Designing an antibody Fv against rubrerythrin

The target is rubrerythrin from Clostridia: MDSNNMMNTRDCLQRAWNNSMELVRDFEMYSKNIDDSKVSSTFKKMAEEQGMMAHNLRELFNQYDSQQK

The starting Fv, with its heavy and light chains each numbered sequentially: VH: EVQLVESGGGLVQPGGSLRLSCAASGFSFSVPPAHWVRQAPGKGLEWVASINPGLDKVSYADSVKGRFTISADTSKNTAYLQMNSLRAEDTAVYYCARPRYMLVEDNLFLTILYWGQGTLVTVSS VL: DIQMTQSPSSLSASVGDRVTITCRASQSIDDNLAWYQQKPGKAPKLLIYSASSLQSGVPSRFSGSRSGTDFTLTISSLQPEDFATYYCQQRNNGRVTFGQGTKVEIK

Structure prediction before any mutation:
Amino acid sequence: MDSNNMMNTRDCLQRAWNNSMELVRDFEMYSKNIDDSKVSSTFKKMAEEQGMMAHNLRELFNQYDSQQK
Amino acid sequence: EVQLVESGGGLVQPGGSLRLSCAASGFSFSVPPAHWVRQAPGKGLEWVASINPGLDKVSYADSVKGRFTISADTSKNTAYLQMNSLRAEDTAVYYCARPRYMLVEDNLFLTILYWGQGTLVTVSS
Amino acid sequence: DIQMTQSPSSLSASVGDRVTITCRASQSIDDNLAWYQQKPGKAPKLLIYSASSLQSGVPSRFSGSRSGTDFTLTISSLQPEDFATYYCQQRNNGRVTFGQGTKVEIK
């Protein structure tokens, strides 16, 4: 699909960061509200991984954005 | 349950070297950042070094820059601190510490939460 | 580098007292400040993160607040288990700074 050829680096970083943050919030919520212990614990583990990705994407975005100014 | 275990401390002469290890368990998928924090006898906490393997980023306190090297083996969930050219003022308990993200009002903060028991390094003639 | 000036360096208090400890950052750090408690021979324990958020399992008598670059840890009614040393901590651009610590002792 050619739609991704229209996105610049800053937009990709911003979008990835925003989507990653949404997943962190969702996985935290799922892990707390699901009764099945295996499914709940899996979401807890995935939330931890996603949280580190979200942090790293934000740092990368901030570094990139500051260099463009 | 997350656990951090430091090892490699001991007695060493000035100018000597030691390598500290911090083995982590209870993490599921990622290799989170690692920090080394030291505390000299009767003194406060002093940050020494950090590594973020996800960004290939290391940082050092000015007091150890050029003498200490932080590294990580992500396949073993282990962080290392290579300490060279040791001085008497490097005598301290060395803690390994690792952060967790924290959500506050839809914002993410990375906060040191997990600490090991510490390993004592004594630099003395 | 960001300096964290913590005060007082020590204080004496009685059980039931209201205790306040402050840290001043040398420049703006937004809410990127944490408070730790340390007892002799033990690793530090997180109390407050993001300036004012209470860590899970920490009693509600602990609270944190911010005014500009001034941060305060408050213990509303000191308990026997609260005699310890307290540290503020900031993180900025991969670097970490602790305050020098505040020892809270029994009067």

All structures and outcomes here are computed predictions, and none has been tested by experiment.

1. What is the predicted effect of heavy Leu108Arg on binding? Strongly negative. In the starting design, this CDR-H3 leucine rests against target Met21, Gly51 and His55, while its backbone hydrogen-bonds to target Arg58. The mutant has no reliably predicted binding mode. A long, charged side chain probably suits this largely nonpolar patch poorly, and the starting design remains the running best.

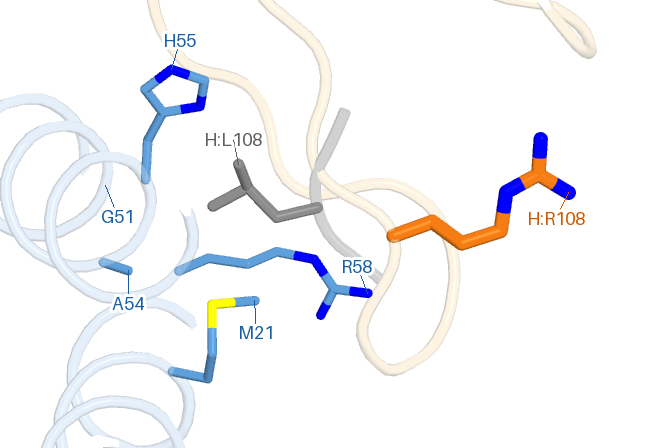
Heavy Leu108Arg, with the old side chain gray, the new one orange, and target Met21, Gly51, Ala54, His55 and Arg58 blue. Here and below, any dashes link polar atoms that lie close in one sampled model; the text goes by what most predictions agree on, which may be fewer bonds.

2. Does heavy Asn52Ile + light Arg91Lys cost us anything in binding? Yes, a great deal is predicted to be lost. Heavy Asn52 in CDR-H2 hydrogen-bonds to target Asn56, whereas light Arg91 in CDR-L3 only grazes target His55 and Glu59. An isoleucine side chain cannot make that hydrogen bond, but the mutant's placement is uncertain and neither replacement can be blamed alone.

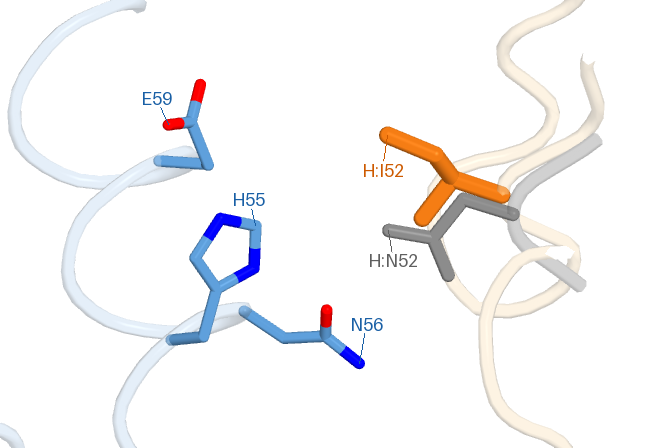
Heavy Asn52Ile beside target His55, Asn56 and Glu59.

3. Is predicted binding increased, decreased or unchanged by heavy Ser30His + Arg100His? Decreased. Heavy Ser30 in CDR-H1 hydrogen-bonds to target Glu49 through both backbone and side chain, and histidine there keeps no lasting contact. In CDR-H3, heavy Arg100 brushes target Glu28 and Glu48, while its replacement brushes only the latter. The lost hydrogen bonds seem the likelier cause, though the two replacements are not separated.

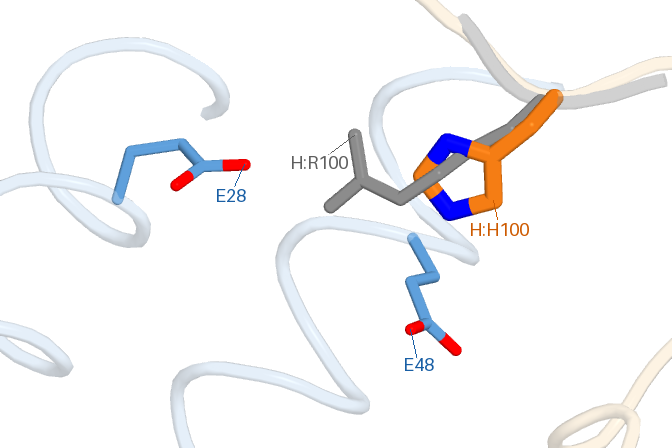
Heavy Arg100His with target Glu28 and Glu48.

4. Would you call heavy Ser28Asp + Ser30Tyr + Tyr101Asn + Leu103Ala a gain or a loss for binding? A large loss, by prediction. In the running best, heavy Ser28 meets target Lys45, heavy Ser30 bonds to target Glu49, and heavy Leu103 covers target Val24 and Arg25. Heavy Tyr101 lies across target Val24, Glu28, Ala47, Glu48 and Gly51. Shrinking both CDR-H3 side chains plausibly removes useful packing, but the mutant cannot be placed well enough to tell.

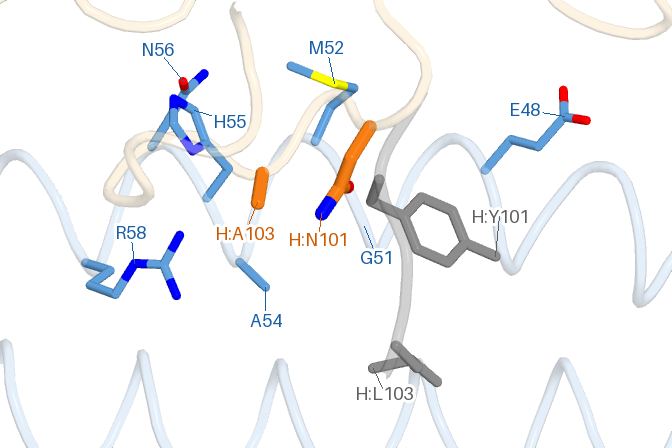
Heavy Tyr101Asn + Leu103Ala, overlaid on the earlier design's pose, with target Glu48, Gly51, Met52 and His55 among the residues drawn.

5. Would you expect heavy Pro33Ile to help this binder engage the target? Yes, it is predicted to help. Both proline and isoleucine at this CDR-H1 position lie against target Met52, so the partner stays the same. The branched hydrocarbon may fit the flexible methionine more closely, or removing proline may let the loop settle. This mutant becomes the running best.

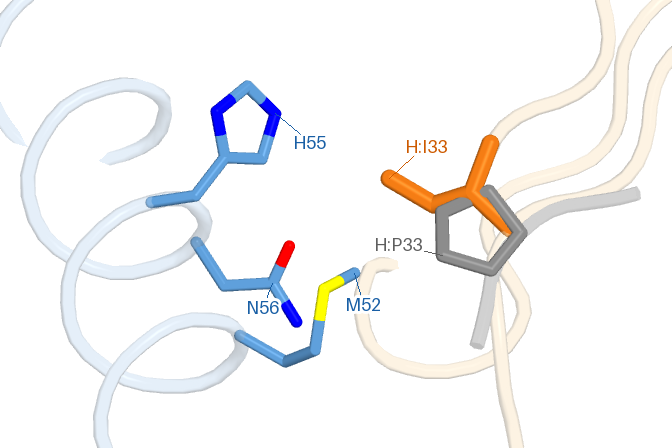
Heavy Pro33Ile near target Met52, His55 and Asn56.

6. What is the predicted effect of heavy Leu110Ile on binding? Neutral. Either isomer at this CDR-H3 position touches target Met52 and His55, which suggests that the site tolerates a change in branching. Elsewhere, heavy Ser28 loses its contact with target Lys45 at no evident cost. The replacement is not carried forward from this mutant.

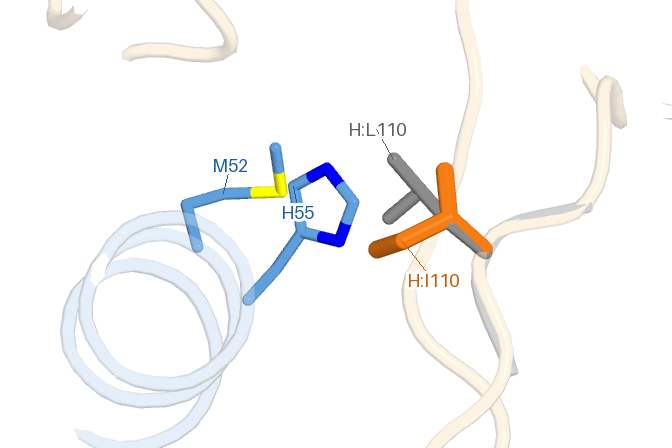
Heavy Leu110Ile with target Met52 and His55.

7. Does heavy Phe29Met + Ile33Ser + Gly54Ala + Leu55Ser cost any binding? Yes, predicted binding falls sharply. Beforehand, heavy Phe29 sits against target Glu48 and Met52, and heavy Ile33 shares that methionine. In CDR-H2, heavy Leu55 leans on target Asn56, which heavy Gly54 just reaches. No dependable complex emerges for the mutant. Trading hydrophobic side chains for small, polar serines may strip away packing, although any of the replacements could contribute.

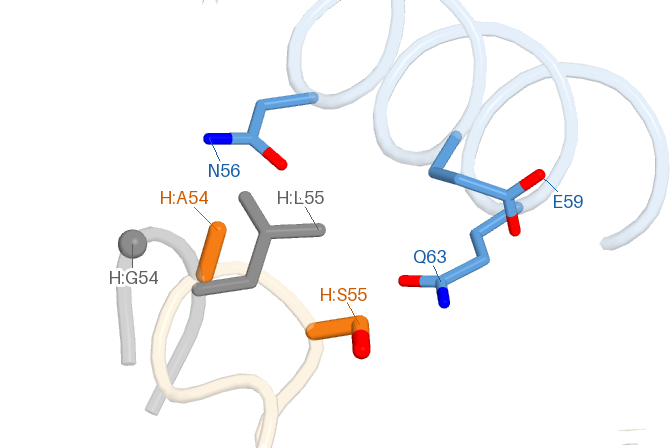
Heavy Leu55Ser + Gly54Ala beside target Asn56, Glu59 and Gln63.

8. How would you classify binding after heavy Pro32Trp + Lys57Ile + Tyr101Leu + Leu110Ile: increased, decreased or unchanged? Increased, in the prediction. Heavy Pro32 has no stable partner, but tryptophan reaches target Glu48 and Met52, and neighboring heavy Val31 joins it on the methionine. Heavy Leu101 gives up tyrosine's broad footprint and its hydrogen bond to target Glu28, settling on target Gly51 and Met52. Heavy Ile110 retains only target His55, heavy Ile57 skims target Gln63, and heavy Ser28 leaves target Lys45. A hydrophobic cluster around target Met52 may outweigh the lost contacts, but the credit belongs to the whole set, which enters the running best.

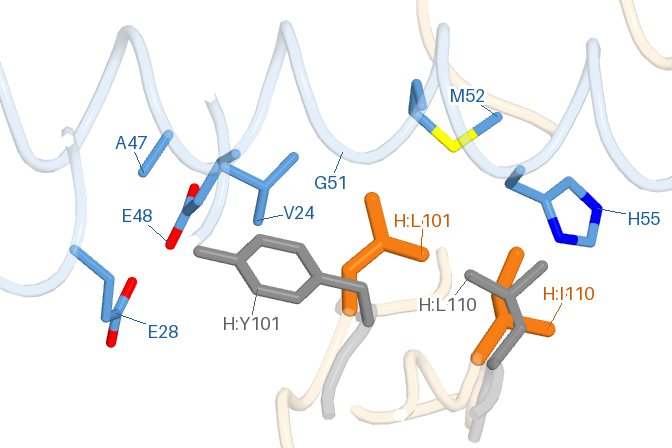
Heavy Tyr101Leu + Leu110Ile with target Val24, Glu28, Ala47, Glu48, Gly51, Met52 and His55.

9. In your view, is heavy Trp32Lys + Arg98Asn a gain or a loss for binding? A predicted loss. Lysine hardly reaches target Met52, where the indole ring covers both it and target Glu48. Heavy Val31 also leaves the methionine, and heavy position 98 in CDR-H3 loses its faint touch on target Glu48, while heavy Leu103 gains target Val24. The thinner cluster is a tempting explanation, but the asparagine could also be responsible.

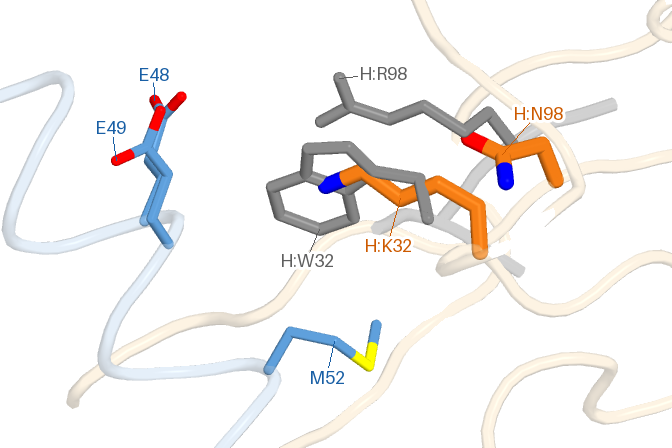
Heavy Trp32Lys + Arg98Asn near target Glu48, Glu49 and Met52.

10. Would you expect heavy Ile33Leu + Leu101Tyr + Leu103Phe + light Arg91His to help engagement? No, it is predicted to hinder it severely. Heavy Leu33 still meets target Met52, heavy Tyr101 recovers its wide footprint and bond to target Glu28, and heavy Phe103 extends from target Arg25 to Met21 and Val24. Heavy Arg98 even gains a salt bridge with target Glu48, while light position 91 loses only glancing contacts with target His55 and Glu59. The contacts do not explain this result: a busier interface need not be a better one.

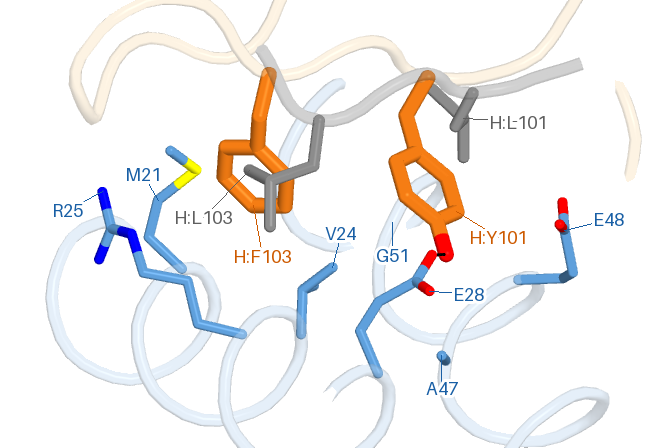
Heavy Leu101Tyr + Leu103Phe with target Met21, Val24, Arg25, Glu28, Ala47, Glu48 and Gly51.

11. What is the effect of heavy Arg98Asn alone on modelled binding? Strongly negative. The arginine only grazes target Glu48, and asparagine holds no contact. Nearby, heavy Arg100 loses both its salt bridge to target Glu48 and its closeness to the like-charged target Lys44. Heavy Arg98 may therefore act indirectly, shaping CDR-H3 from its base. Its replacement could also account for the loss in mutant 9, leaving the lysine's role there unsettled.

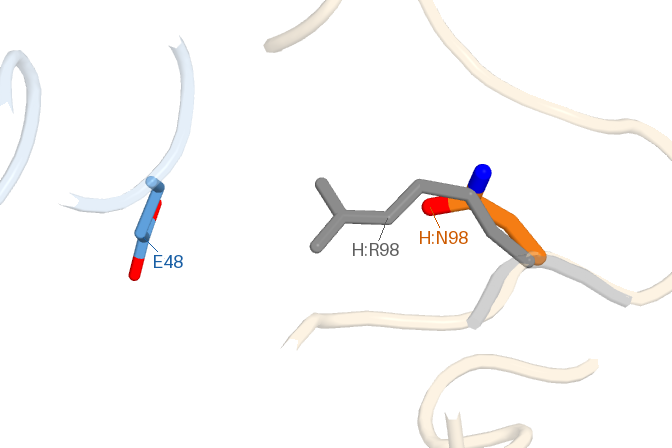
Heavy Arg98Asn beside target Glu48.

12. Does heavy Ile33Arg cost us anything in binding? Yes, the predicted cost is large. Arginine still lies against target Met52 and adds a hydrogen bond to target His55 and a salt bridge with target Glu59. However, heavy Leu108 loses its packing against target His55 and its backbone bond to target Arg58. The new polar contacts may not repay that disturbance, or the cost of drawing a charge out of water into a hydrophobic cluster.

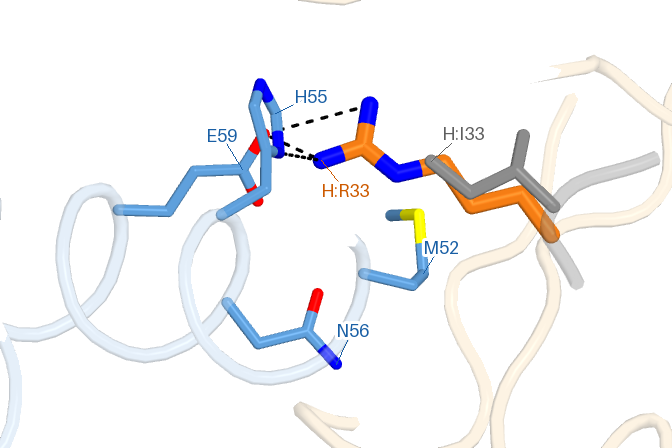
Heavy Ile33Arg with target Met52, His55, Asn56 and Glu59.

13. Is predicted binding increased, decreased or unchanged with heavy Leu55Lys + Arg98His + Leu103Trp + Leu108Tyr? Greatly decreased. In the running best, heavy Leu55 contacts target Asn56, heavy Leu103 contacts target Arg25, and heavy Leu108 fits against target Met21, Gly51 and His55. The mutant finds no convincing position on the target. Bulky rings may crowd the helical surface, but losing heavy Arg98, already seen to be sensitive, might be enough.

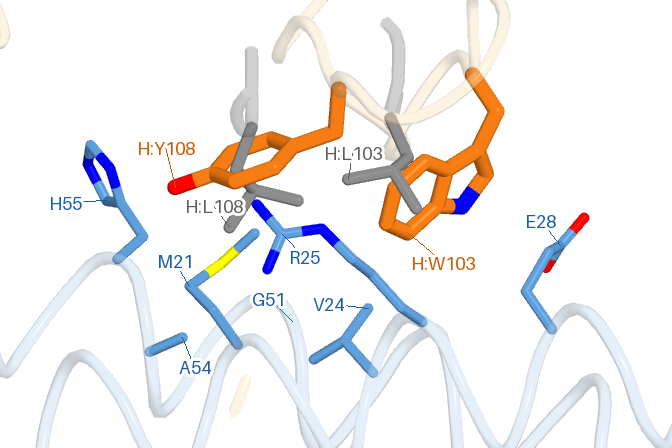
Heavy Leu108Tyr + Leu103Trp near target Met21, Val24, Arg25, Glu28, Gly51, Ala54 and His55.

14. Would you judge heavy Arg100Gly + Asp106Leu a gain or a loss for binding? A predicted gain. Glycine gives up the salt bridge with target Glu48 but also removes a positive charge near target Lys44. Heavy Leu106, also in CDR-H3, loses aspartate's salt bridge to target Arg25 yet keeps the packing and backbone hydrogen bond there. Less repulsion, a freer loop or a better fit along the target arginine's hydrocarbon stem could each contribute. The heavy Arg100 bridge now looks dispensable, so its loss is a doubtful explanation for mutant 11. Both replacements join the running best.

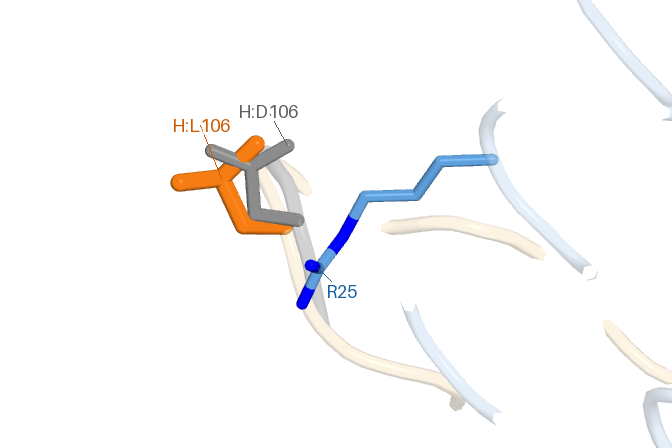
Heavy Asp106Leu beside target Arg25.

15. Would you expect heavy Leu101His + Leu106Asp + Leu108Phe + light Asn93Lys to help the binder engage? No, predicted engagement is far poorer. Heavy His101 trades target Met52 for Glu48, and heavy Asp106 loses the backbone bond to target Arg25, scarcely touching it. Heavy Phe108 adds target Ala54 and His55, while light position 93 loses a faint contact with target Glu59. Because aspartate holds that backbone bond in earlier designs, the combination may be shifting the loop. The running best stands.

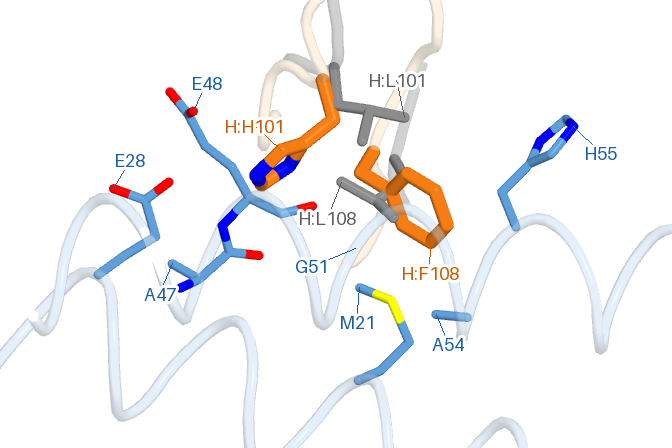
Heavy Leu108Phe + Leu101His with target Met21, Glu28, Ala47, Glu48, Gly51, Ala54 and His55.

The best design overall is mutant 14, which is predicted to be far better than the start and has a confidently modelled interface. It carries heavy Pro32Trp + Pro33Ile + Lys57Ile + Arg100Gly + Tyr101Leu + Asp106Leu + Leu110Ile, with the light chain unchanged.

Its sequence is: VH: EVQLVESGGGLVQPGGSLRLSCAASGFSFSVWIAHWVRQAPGKGLEWVASINPGLDIVSYADSVKGRFTISADTSKNTAYLQMNSLRAEDTAVYYCARPGLMLVELNLFITILYWGQGTLVTVSS VL: DIQMTQSPSSLSASVGDRVTITCRASQSIDDNLAWYQQKPGKAPKLLIYSASSLQSGVPSRFSGSRSGTDFTLTISSLQPEDFATYYCQQRNNGRVTFGQGTKVEIK

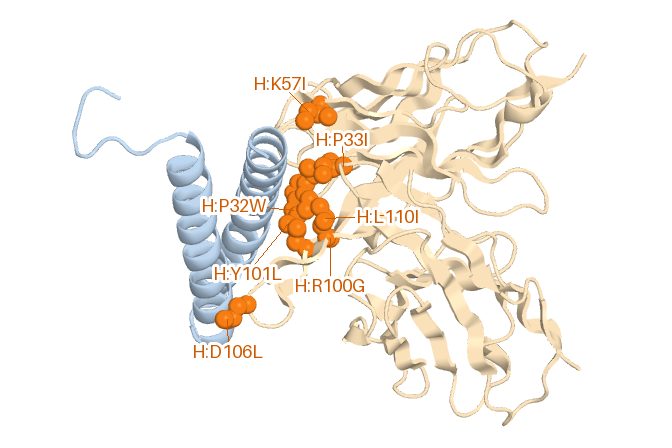
The whole final complex, with the target pale blue, the binder pale orange and side chains that differ from the start as orange spheres.

For this target, the predictions favor a largely hydrophobic heavy-chain surface laid over the helices. Heavy Val31, Trp32, Ile33 and Leu101 surround target Met52, with isoleucine at 33 the only gain shown in isolation. Aliphatic side chains continue across the site: heavy Leu108 on target Met21 and Gly51, heavy Ile110 on target His55, heavy Leu103 on target Glu28, and heavy Leu55 on target Asn56 and Leu60.

The favored design also has a few polar links: heavy Asn52 to target Asn56, the backbone of heavy Leu106 to target Arg25, and a salt bridge from light Arg91 to target Glu59. The predictions support keeping heavy Arg98 despite its slight contact. They disfavor arginine at heavy 33 or 108 and, on weaker evidence from combined replacements, aromatic rings at heavy 103 or 108 and small polar residues in place of hydrophobic ones. Preserving the nonpolar fit and the backbone hydrogen bonds appears to matter more than adding salt bridges.